The chosen site on this PqqD family protein from Paenibacillus poses a mixed chemical problem. A strand and the loop after it offer backbone groups for hydrogen bonding, while the neighbouring helices present hydrophobic side chains interspersed with polar and acidic ones. A binder has to cover the nonpolar surface while compensating the polar groups for the water they lose.

Target sequence: MMYKLNARDFGWNKIDEDFVVFTMTDEKYHVFNETAKDLFEFIHVHEGCSIDDINNYFKQNYEIENQEQLSQDIKILLEQMQQIGMLYEIS

The binder is a nanobody (VHH), which starts from this sequence: DVQLQESGGGLVQAGGSLRLSCAASGSVFSLMNRGWWRQAPGKEREFVARINSIPKTKLADSVKGRFTISIDSAENTLALQMNRLKPEDTAVYYCFANLITIYWGQGTQVTVSS

In silico complex, binder last:
């Protein structure tokens, strides 16, 4: 399962310390925390990536004891980004 | 969605202490930033403290050494321990949670009398 960005459907900018995403479909602003920004940048740099790539990245770079909870939370974050139109899933 | 409810505010004399709590309902995730902002009458809302999933805290300079932020994961409760309170700390204190959206509580009043 692959995730790719809908590059035509949003814009983003760093304003001071905030990472702000504007979604074209609903014309809304979203304020991403550091973790959401990190996931966005990972997908952006790799021009798409699998759920396994994402889980391995976070497993190696974040100090979270409960790895099953981390994987579930990443899936929820991906679903939220998908709901606002930033990314889509390819099987 | 996340719903946040502050408690623990009140009136205290200068030099005293208060402990604020923020209970969260709904899906609270390990990846969220959680923290506190405050707003005094006639002033803009100002940052107080935050904690994230890489248990790293940040405190505003004006409260360093006096305030401590923590999470009780068993009860899913964010806490702000406020010591050596000053009249300048008088404000409505709002808790927040943030992943791709900022959720705010309704606020709790803290009043520090001289």
């Amino acid at each position: 399962m692959m995730y790719k960005l809908n590059a035509r459907d949003f814009g983003w900018n760093k304003i001071d310390e905030d990472f702000v995403v504007f979604t074209m479909t609903d014309e809304k602003y979203h304020v991403f925390n550091e973790t959401a920004k990190d996931l966005f940048e990972f997908i952006h740099v790799h021009e798409g990536c699998s759920i396994d790539d994402i889980n391995n990245y976070f497993k190696q770079n974040y100090e979270i004891e409960n790895q099953e909870q981390l994987s579930q939370d990443i899936k929820i974050l991906l679903e939220q980004m998908q709901q606002i139109g930033m990314l889509y899933e390819i099987s | 969605d996340v719903q946040l409810q502050e408690s623990g505010g009140g009136l205290v004399q200068a030099g005293g202490s208060l402990r604020l709590s923020c209970a969260a309902s709904g899906s609270v995730f390990s990846l969220m930033n959680r923290g506190w902002w405050r707003q005094a009458p006639g002033k803009e809302r100002e940052f107080v403290a935050r904690i994230n999933s890489i248990p790293k805290t940040k405190l505003a300079d004006s409260v360093k050494g006096r305030f401590t932020i923590s999470i009780d994961s068993a009860e899913n409760t964010l806490a702000l321990q406020m010591n050596r309170l000053k009249p300048e700390d008088t404000a409505v204190y709002y808790c927040f949670a943030n992943l791709i959206t900022i959720y705010w509580g309704q606020g709790t009043q803290v009043t520090v009398s001289s």

Residues are numbered sequentially along each chain, without an antibody numbering scheme. All structures, and all verdicts on whether a change helps, harms or preserves binding, are computed rather than measured.

In the starting model, the nanobody's CDR3 loop pairs its backbone with target V31 and N33. CDR1 lies against the helices around target T35 and D73, and CDR2 reaches target E34 and Y62. Each mutant is built from and compared with the reference, meaning the best design so far.

## Mutant 1: position 99

Changing L to S at position 99 leaves predicted binding essentially unchanged, and the starting design remains the reference. Either residue makes a backbone hydrogen bond with target N33. Serine gives up leucine's contact with target L77 but hydrogen-bonds to target Q80, which binder F29 now also touches. The gains may offset the loss.

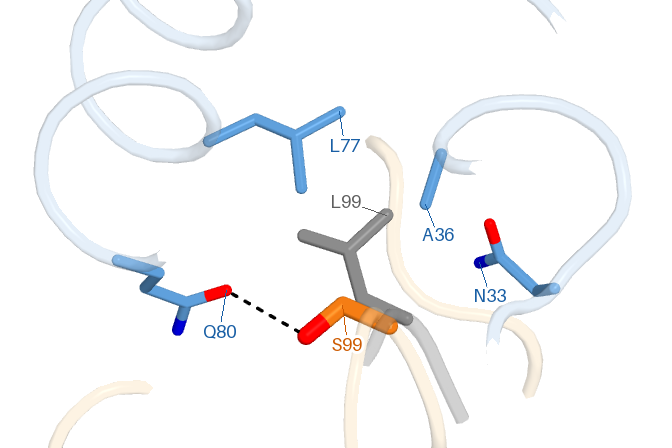
L to S at position 99, with the old side chain in gray, the new one in orange, and target N33, A36, L77 and Q80 in blue. These views use one predicted model apiece and draw its polar contacts as dashes; the text goes by what most predictions agree on, which may be fewer bonds.

## Mutant 2: position 101

With T to D at position 101, predicted affinity rises. Threonine only grazes target H30 and V31, whereas aspartate rests against H30, hydrogen-bonds to it and pairs its backbone with that of V31. A carboxylate is a good acceptor for a histidine NH, which plausibly explains the gain. This mutant becomes the reference.

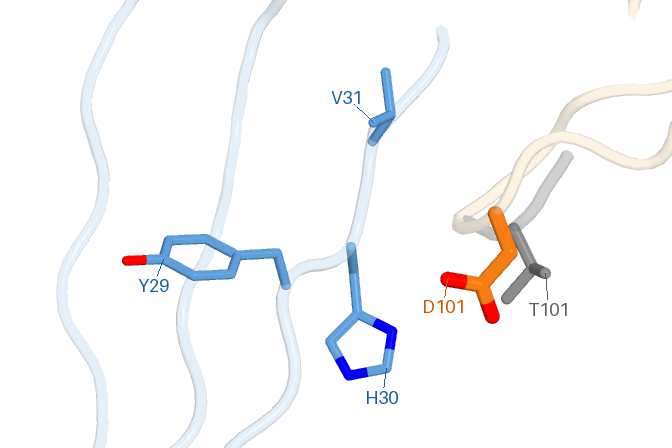
T to D at position 101, beside target Y29, H30 and V31.

## Mutant 3: positions 29, 54 and 102

The combination of F to N at position 29, I to F at position 54 and I to V at position 102 comes out ahead in the prediction. Binder residue 29 trades a nonpolar contact with target I76 for contact with target D73 and a hydrogen bond to its backbone. The larger ring at 54 keeps target Y62 and also reaches I64, while residue 102 stays on target V31. No change can be credited alone, and all three are carried forward.

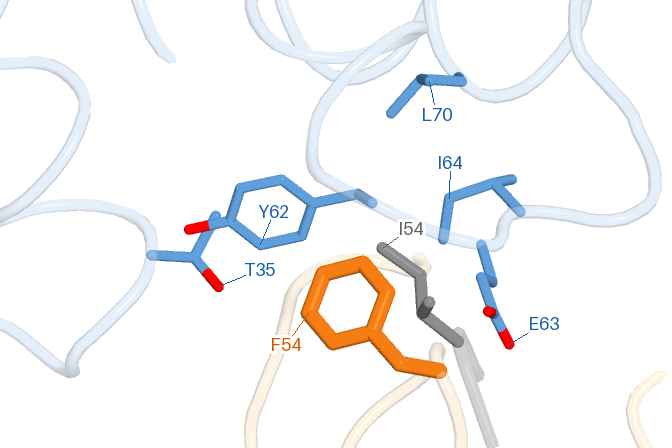
I to F at position 54, among target T35, Y62, E63, I64 and L70.

## Mutant 4: positions 29, 54 and 101

Predicted binding is much weaker after N to F at position 29, F to S at position 54 and D to T at position 101. The mutant cannot be placed reliably on the target, so its contacts are unknown. It removes the binder side chains that bond to target D73 and H30 and the ring that covers target Y62 and I64, losses that probably add up.

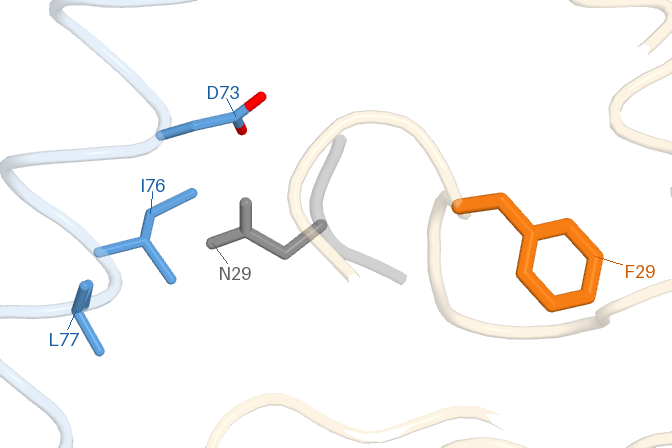
N to F at position 29, laid onto the reference pose near target D73, I76 and L77.

## Mutant 5: positions 31, 33 and 99

A mutant with L to Y at position 31, N to R at position 33 and L to Q at position 99 ranks far lower. Tyrosine touches target L70 in place of I74, arginine forms a salt bridge with target D18, and glutamine hydrogen-bonds to target T35. The added polar contacts do not rescue it, perhaps because burying polar groups where leucines sit carries a desolvation cost.

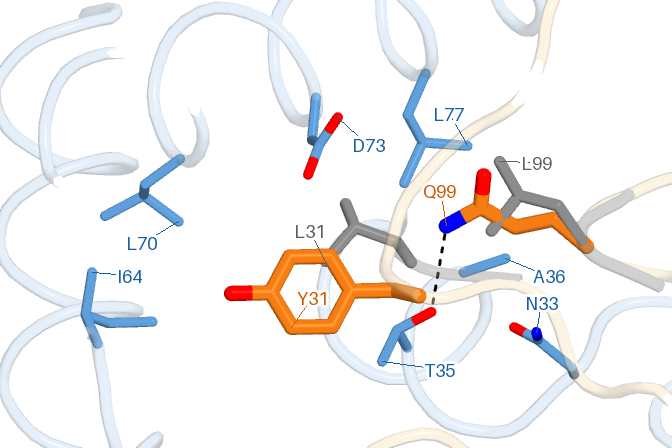
L to Y at position 31 and L to Q at position 99, with target N33, T35, L70, D73 and L77.

## Mutant 6: positions 53, 54 and 99

Predicted affinity falls sharply with S to L at position 53, F to Y at position 54 and L to W at position 99. The new leucine lies on target Y62 and I64, while tyrosine retains only Y62. Tryptophan spreads over target I76, L77 and Q80, bonding to the last, and binder N29 loses its hydrogen bond to the target D73 backbone. The bulky indole may disturb the seating of nearby CDR1.

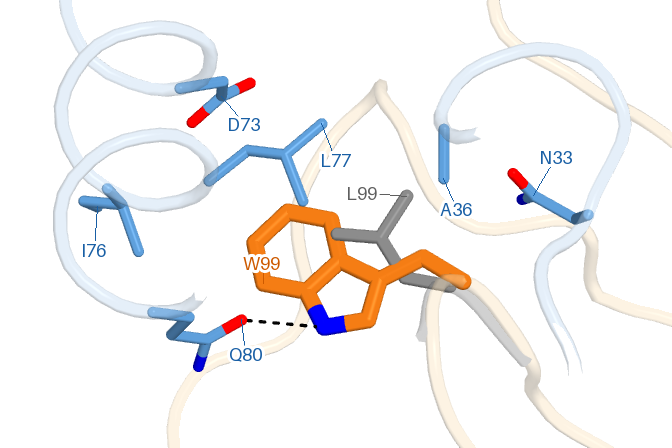
L to W at position 99, with target N33, D73, I76, L77 and Q80.

## Mutant 7: positions 30, 31 and 101

Together, S to N at position 30, L to F at position 31 and D to Y at position 101 greatly reduce predicted binding. Phenylalanine adds target F58 and L70, and tyrosine lies against target H30, Q80 and I84. However, the hydrogen bond to target H30 disappears, as do the backbone bonds from binder residue 30 to target D73 and from binder I100 to target V31. Wider packing apparently cannot repay these losses.

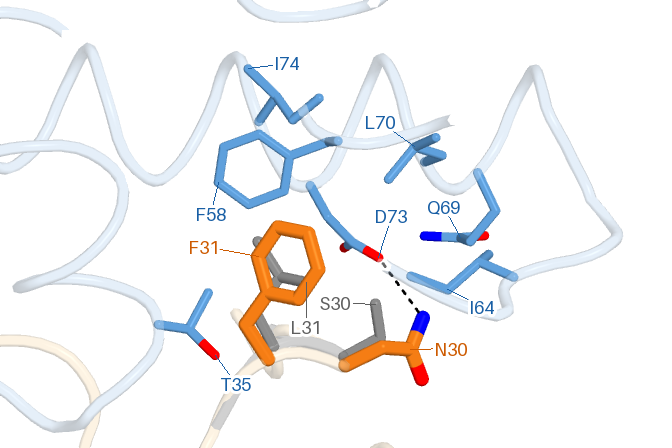
L to F at position 31 and S to N at position 30, with target T35, F58, L70, D73 and I74.

## Mutant 8: positions 31, 58 and 100

L to I at position 31, K to R at position 58 and I to G at position 100 put the mutant far behind in the prediction. No dependable arrangement of the complex emerges. Glycine removes the side chain that covers target F32, Q80 and I84 and may loosen the paired backbone. Branching at 31, or disturbing the salt bridge from binder K58 to target E17, could also contribute.

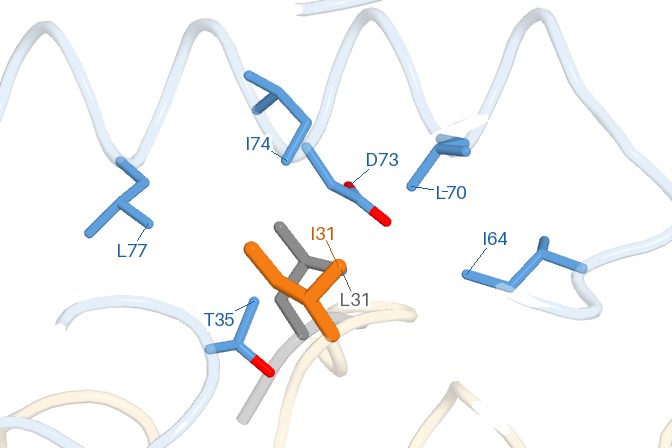
L to I at position 31, with target T35, L70, D73, I74 and L77.

## Mutant 9: positions 30, 98 and 102

Changing S to E at position 30, N to F at position 98 and V to L at position 102 makes predicted binding far weaker. Glutamate loses serine's hydrogen bonding to target D73 and brings a negative charge close to that aspartate, which is probably repulsive. Phenylalanine cannot reproduce asparagine's bond to the target V31 backbone, and leucine at 102 finds no lasting contact.

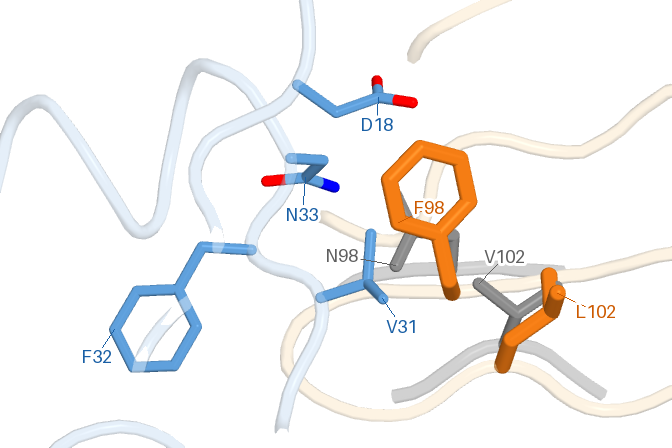
N to F at position 98 and V to L at position 102, with target D18, V31, F32 and N33.

## Mutant 10: positions 31, 99 and 101

A large fall in predicted affinity follows L to V at position 31, L to F at position 99 and D to V at position 101. The modelled complex is too uncertain to interpret in detail. Possible causes are a shorter reach toward target I74, a rigid ring beside target L77, and removal of the carboxylate that partners target H30.

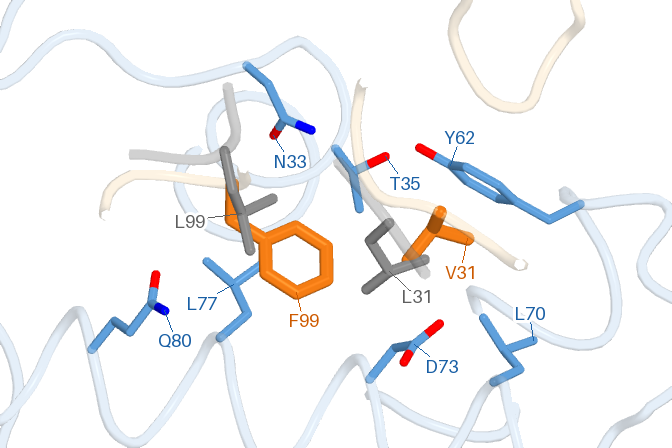
L to F at position 99 and L to V at position 31, with target N33, T35, D73, L77 and Q80.

## Mutant 11: positions 31, 54 and 101

With L to R at position 31, F to L at position 54 and D to L at position 101, predicted binding is about the same. The nanobody shifts, placing arginine on target Y62 and L70, residue 54 on target E34 and residue 101 on target Q80. Bonding to target D73 is rearranged, and binder R50 gains a salt bridge with target D18. The new pose seems to compensate for lost contacts, so it says little about tolerance in the old one. The reference is kept.

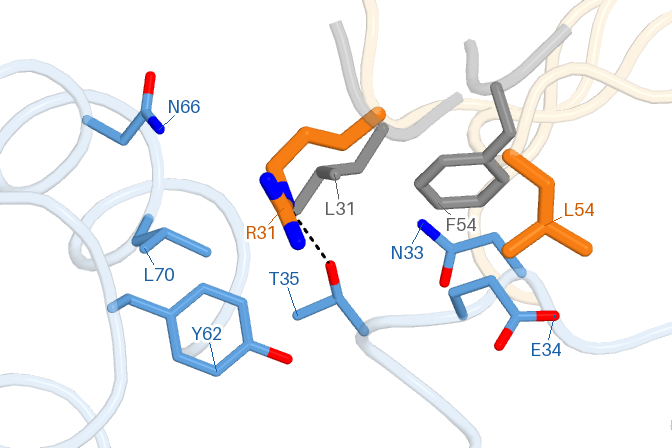
L to R at position 31 and F to L at position 54, with the reference laid onto the new pose near target N33, E34, Y62 and L70.

## Mutant 12: positions 33, 53 and 55

Predicted binding is improved by N to D at position 33, S to G at position 53 and P to G at position 55. Binder D33 adds a hydrogen bond to the existing contact with target N33. Neither glycine touches the target consistently, but binder F54 between them now reaches target F58 and L70 as well as Y62 and I64. A more flexible loop may let the ring settle further in, although this cannot be separated from the new bond. All three changes enter the reference.

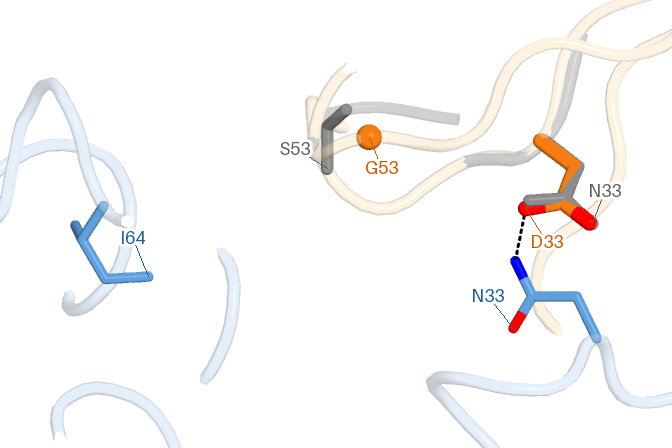
N to D at position 33 and S to G at position 53, with target N33 and I64.

## Mutant 13: positions 30, 54 and 101

The mutant carrying S to N at position 30, F to L at position 54 and D to Y at position 101 ranks lower. Asparagine still bonds to target D73, but no longer through its backbone. Leucine misses target F58 and L70, and tyrosine touches target H30 without hydrogen bonding. Each replacement preserves only part of an interaction, and any could contribute to the decline.

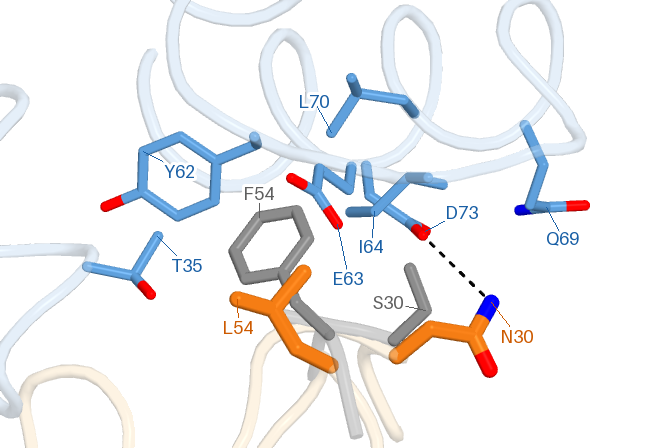
F to L at position 54 and S to N at position 30, with target Y62, I64, Q69, L70 and D73.

## Mutant 14: position 98

On its own, N to Y at position 98 reduces predicted binding. The ring lies along target V31, F32 and N33, and the backbone bond to target N33 survives, but the hydrogen bond to the target V31 backbone is gone. As phenylalanine loses the same bond, this strand appears better served by a small amide than by aromatic cover.

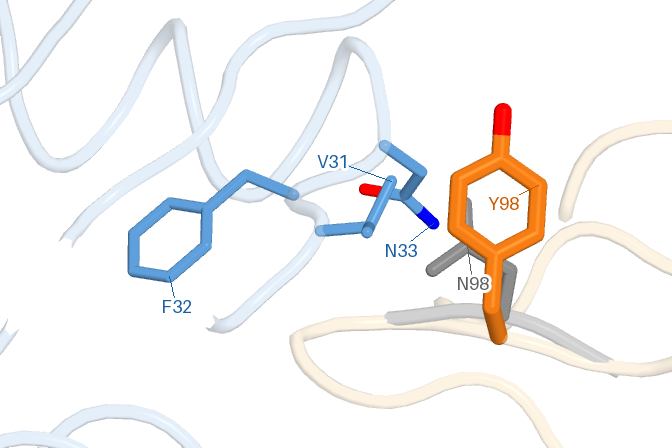
N to Y at position 98, beside target V31, F32 and N33.

## Mutant 15: positions 29, 30 and 101

Predicted affinity falls with N to M at position 29, S to H at position 30 and D to H at position 101. Methionine touches target D73 and I76 without hydrogen bonding, and histidine at binder position 30 hardly reaches the target. Since residue 101 still bonds to target H30, lost bonding around D73 is a likely cause, though removing the charge at 101 may also matter.

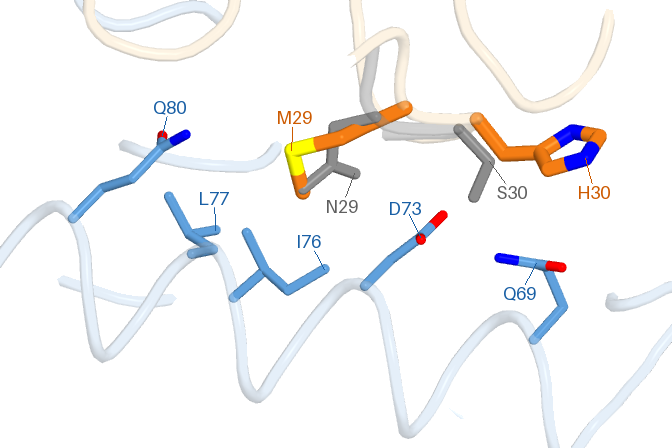
N to M at position 29 and S to H at position 30, with target Q69, D73, I76, L77 and Q80.

## Mutant 16: position 102

V to I at position 102 makes no appreciable difference to predicted binding. Both side chains rest on target V31, and the extra carbon finds no new partner. This suggests that the opposite change contributes little in mutant 3. The reference keeps valine.

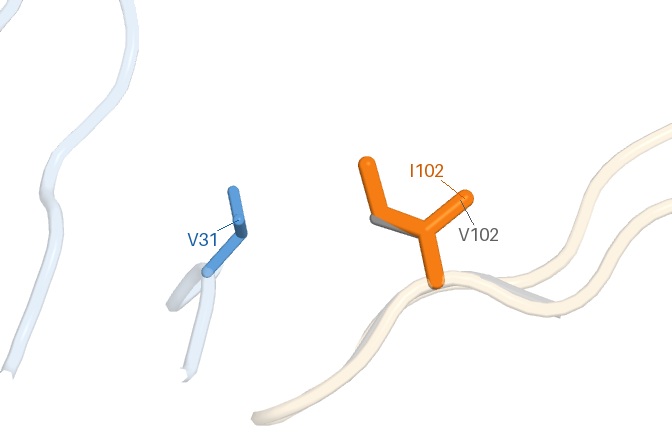
V to I at position 102, beside target V31.

## Mutant 17: positions 31, 100 and 101

After L to N at position 31, I to K at position 100 and D to M at position 101, the design ranks much lower. Its position on the target cannot be modelled with confidence. A chemical mismatch is plausible: in the reference pose, an amide would face target I74, a charge would face target F32, and target H30 would lack its carboxylate partner.

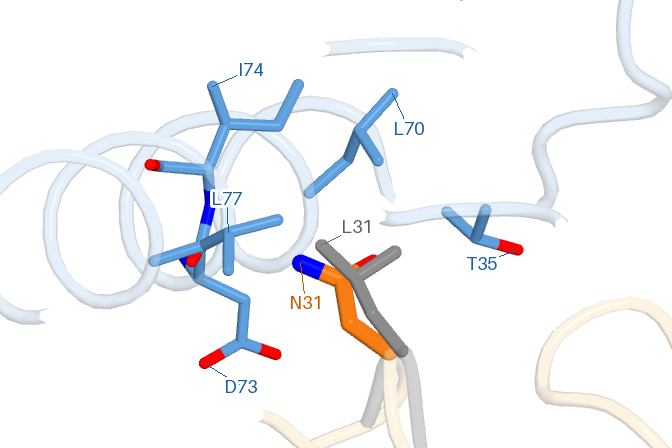
L to N at position 31, laid onto the reference pose near target T35, L70, D73, I74 and L77.

## Mutant 18: positions 29, 54 and 101

N to H at position 29, F to Y at position 54 and D to R at position 101 give weaker predicted binding. Histidine keeps the bond to the target D73 backbone, but arginine loses target H30. Tyrosine leaves target F58 and I64 and hydrogen-bonds to D73 and the backbone of Q69 and L70, while binder S30 loses its hold on D73. The hydroxyl may compete with serine for that aspartate. New contacts from binder R50 and K56 evidently do not compensate.

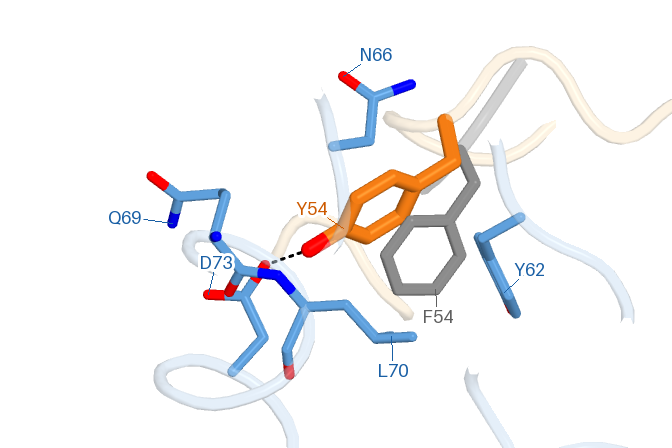
F to Y at position 54, with the reference laid onto the new pose near target Y62, N66, Q69, L70 and D73.

## Mutant 19: position 99

The single change of L to H at position 99 comes out far behind in the prediction. Histidine keeps the backbone bond with target N33 and the contact with target L77, and adds a hydrogen bond to target Q80, so the contacts do not explain the result. Since serine is tolerated here, the cost may lie in accommodating a rigid polar ring more than in polarity alone.

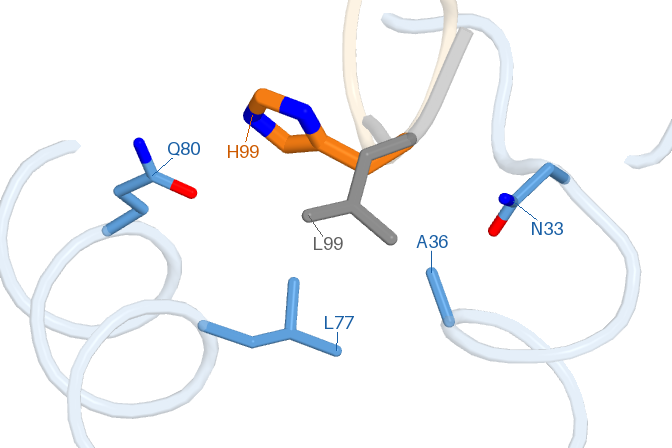
L to H at position 99, with target N33, A36, L77 and Q80.

## The resulting design and its interface

The best design is mutant 12, which ranks far higher than the start. It carries N29, D33, G53, F54, G55, D101 and V102 in place of the original residues.

Final sequence: DVQLQESGGGLVQAGGSLRLSCAASGSVNSLMDRGWWRQAPGKEREFVARINGFGKTKLADSVKGRFTISIDSAENTLALQMNRLKPEDTAVYYCFANLIDVYWGQGTQVTVSS

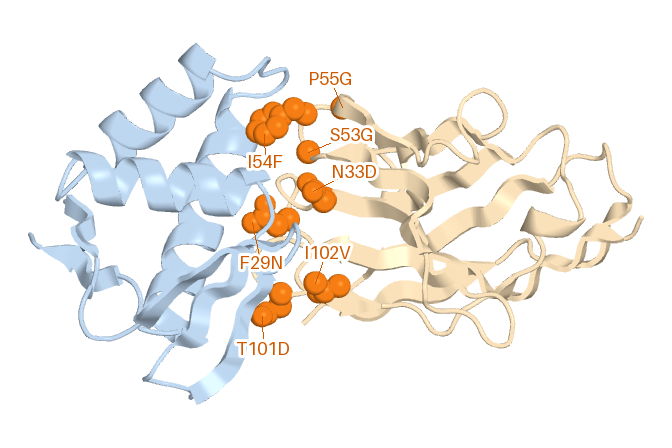
The final complex, with the target in pale blue, the binder in pale orange and the side chains that differ from the start as orange spheres.

The predictions favor a binder whose backbone at 99 and 100 pairs with target N33 and V31. Around this pairing, they prefer a small amide at 98 for the target V31 backbone and aspartate at 101 for target H30, both supported by single changes. Leucine or serine serves at 99, and valine or isoleucine at 102.

The other preferences rest on combined changes and are less certain. The favored design meets target D73 with small hydrogen-bonding residues at 29 and 30, and target N33 with aspartate at 33. Its hydrophobic contacts come from leucine at 31 against target T35 and I74, isoleucine at 100 against target F32, and a glycine-flanked phenylalanine at 54 among target F58, Y62, I64 and L70.

The predictions disfavor rings at 98 or 99 and, more tentatively, rings at 31, an acid at 30, and glycine or lysine at 100. In general, they favor preserving the hydrogen bonds to the target's strand and to its D73 over adding contacts at their expense.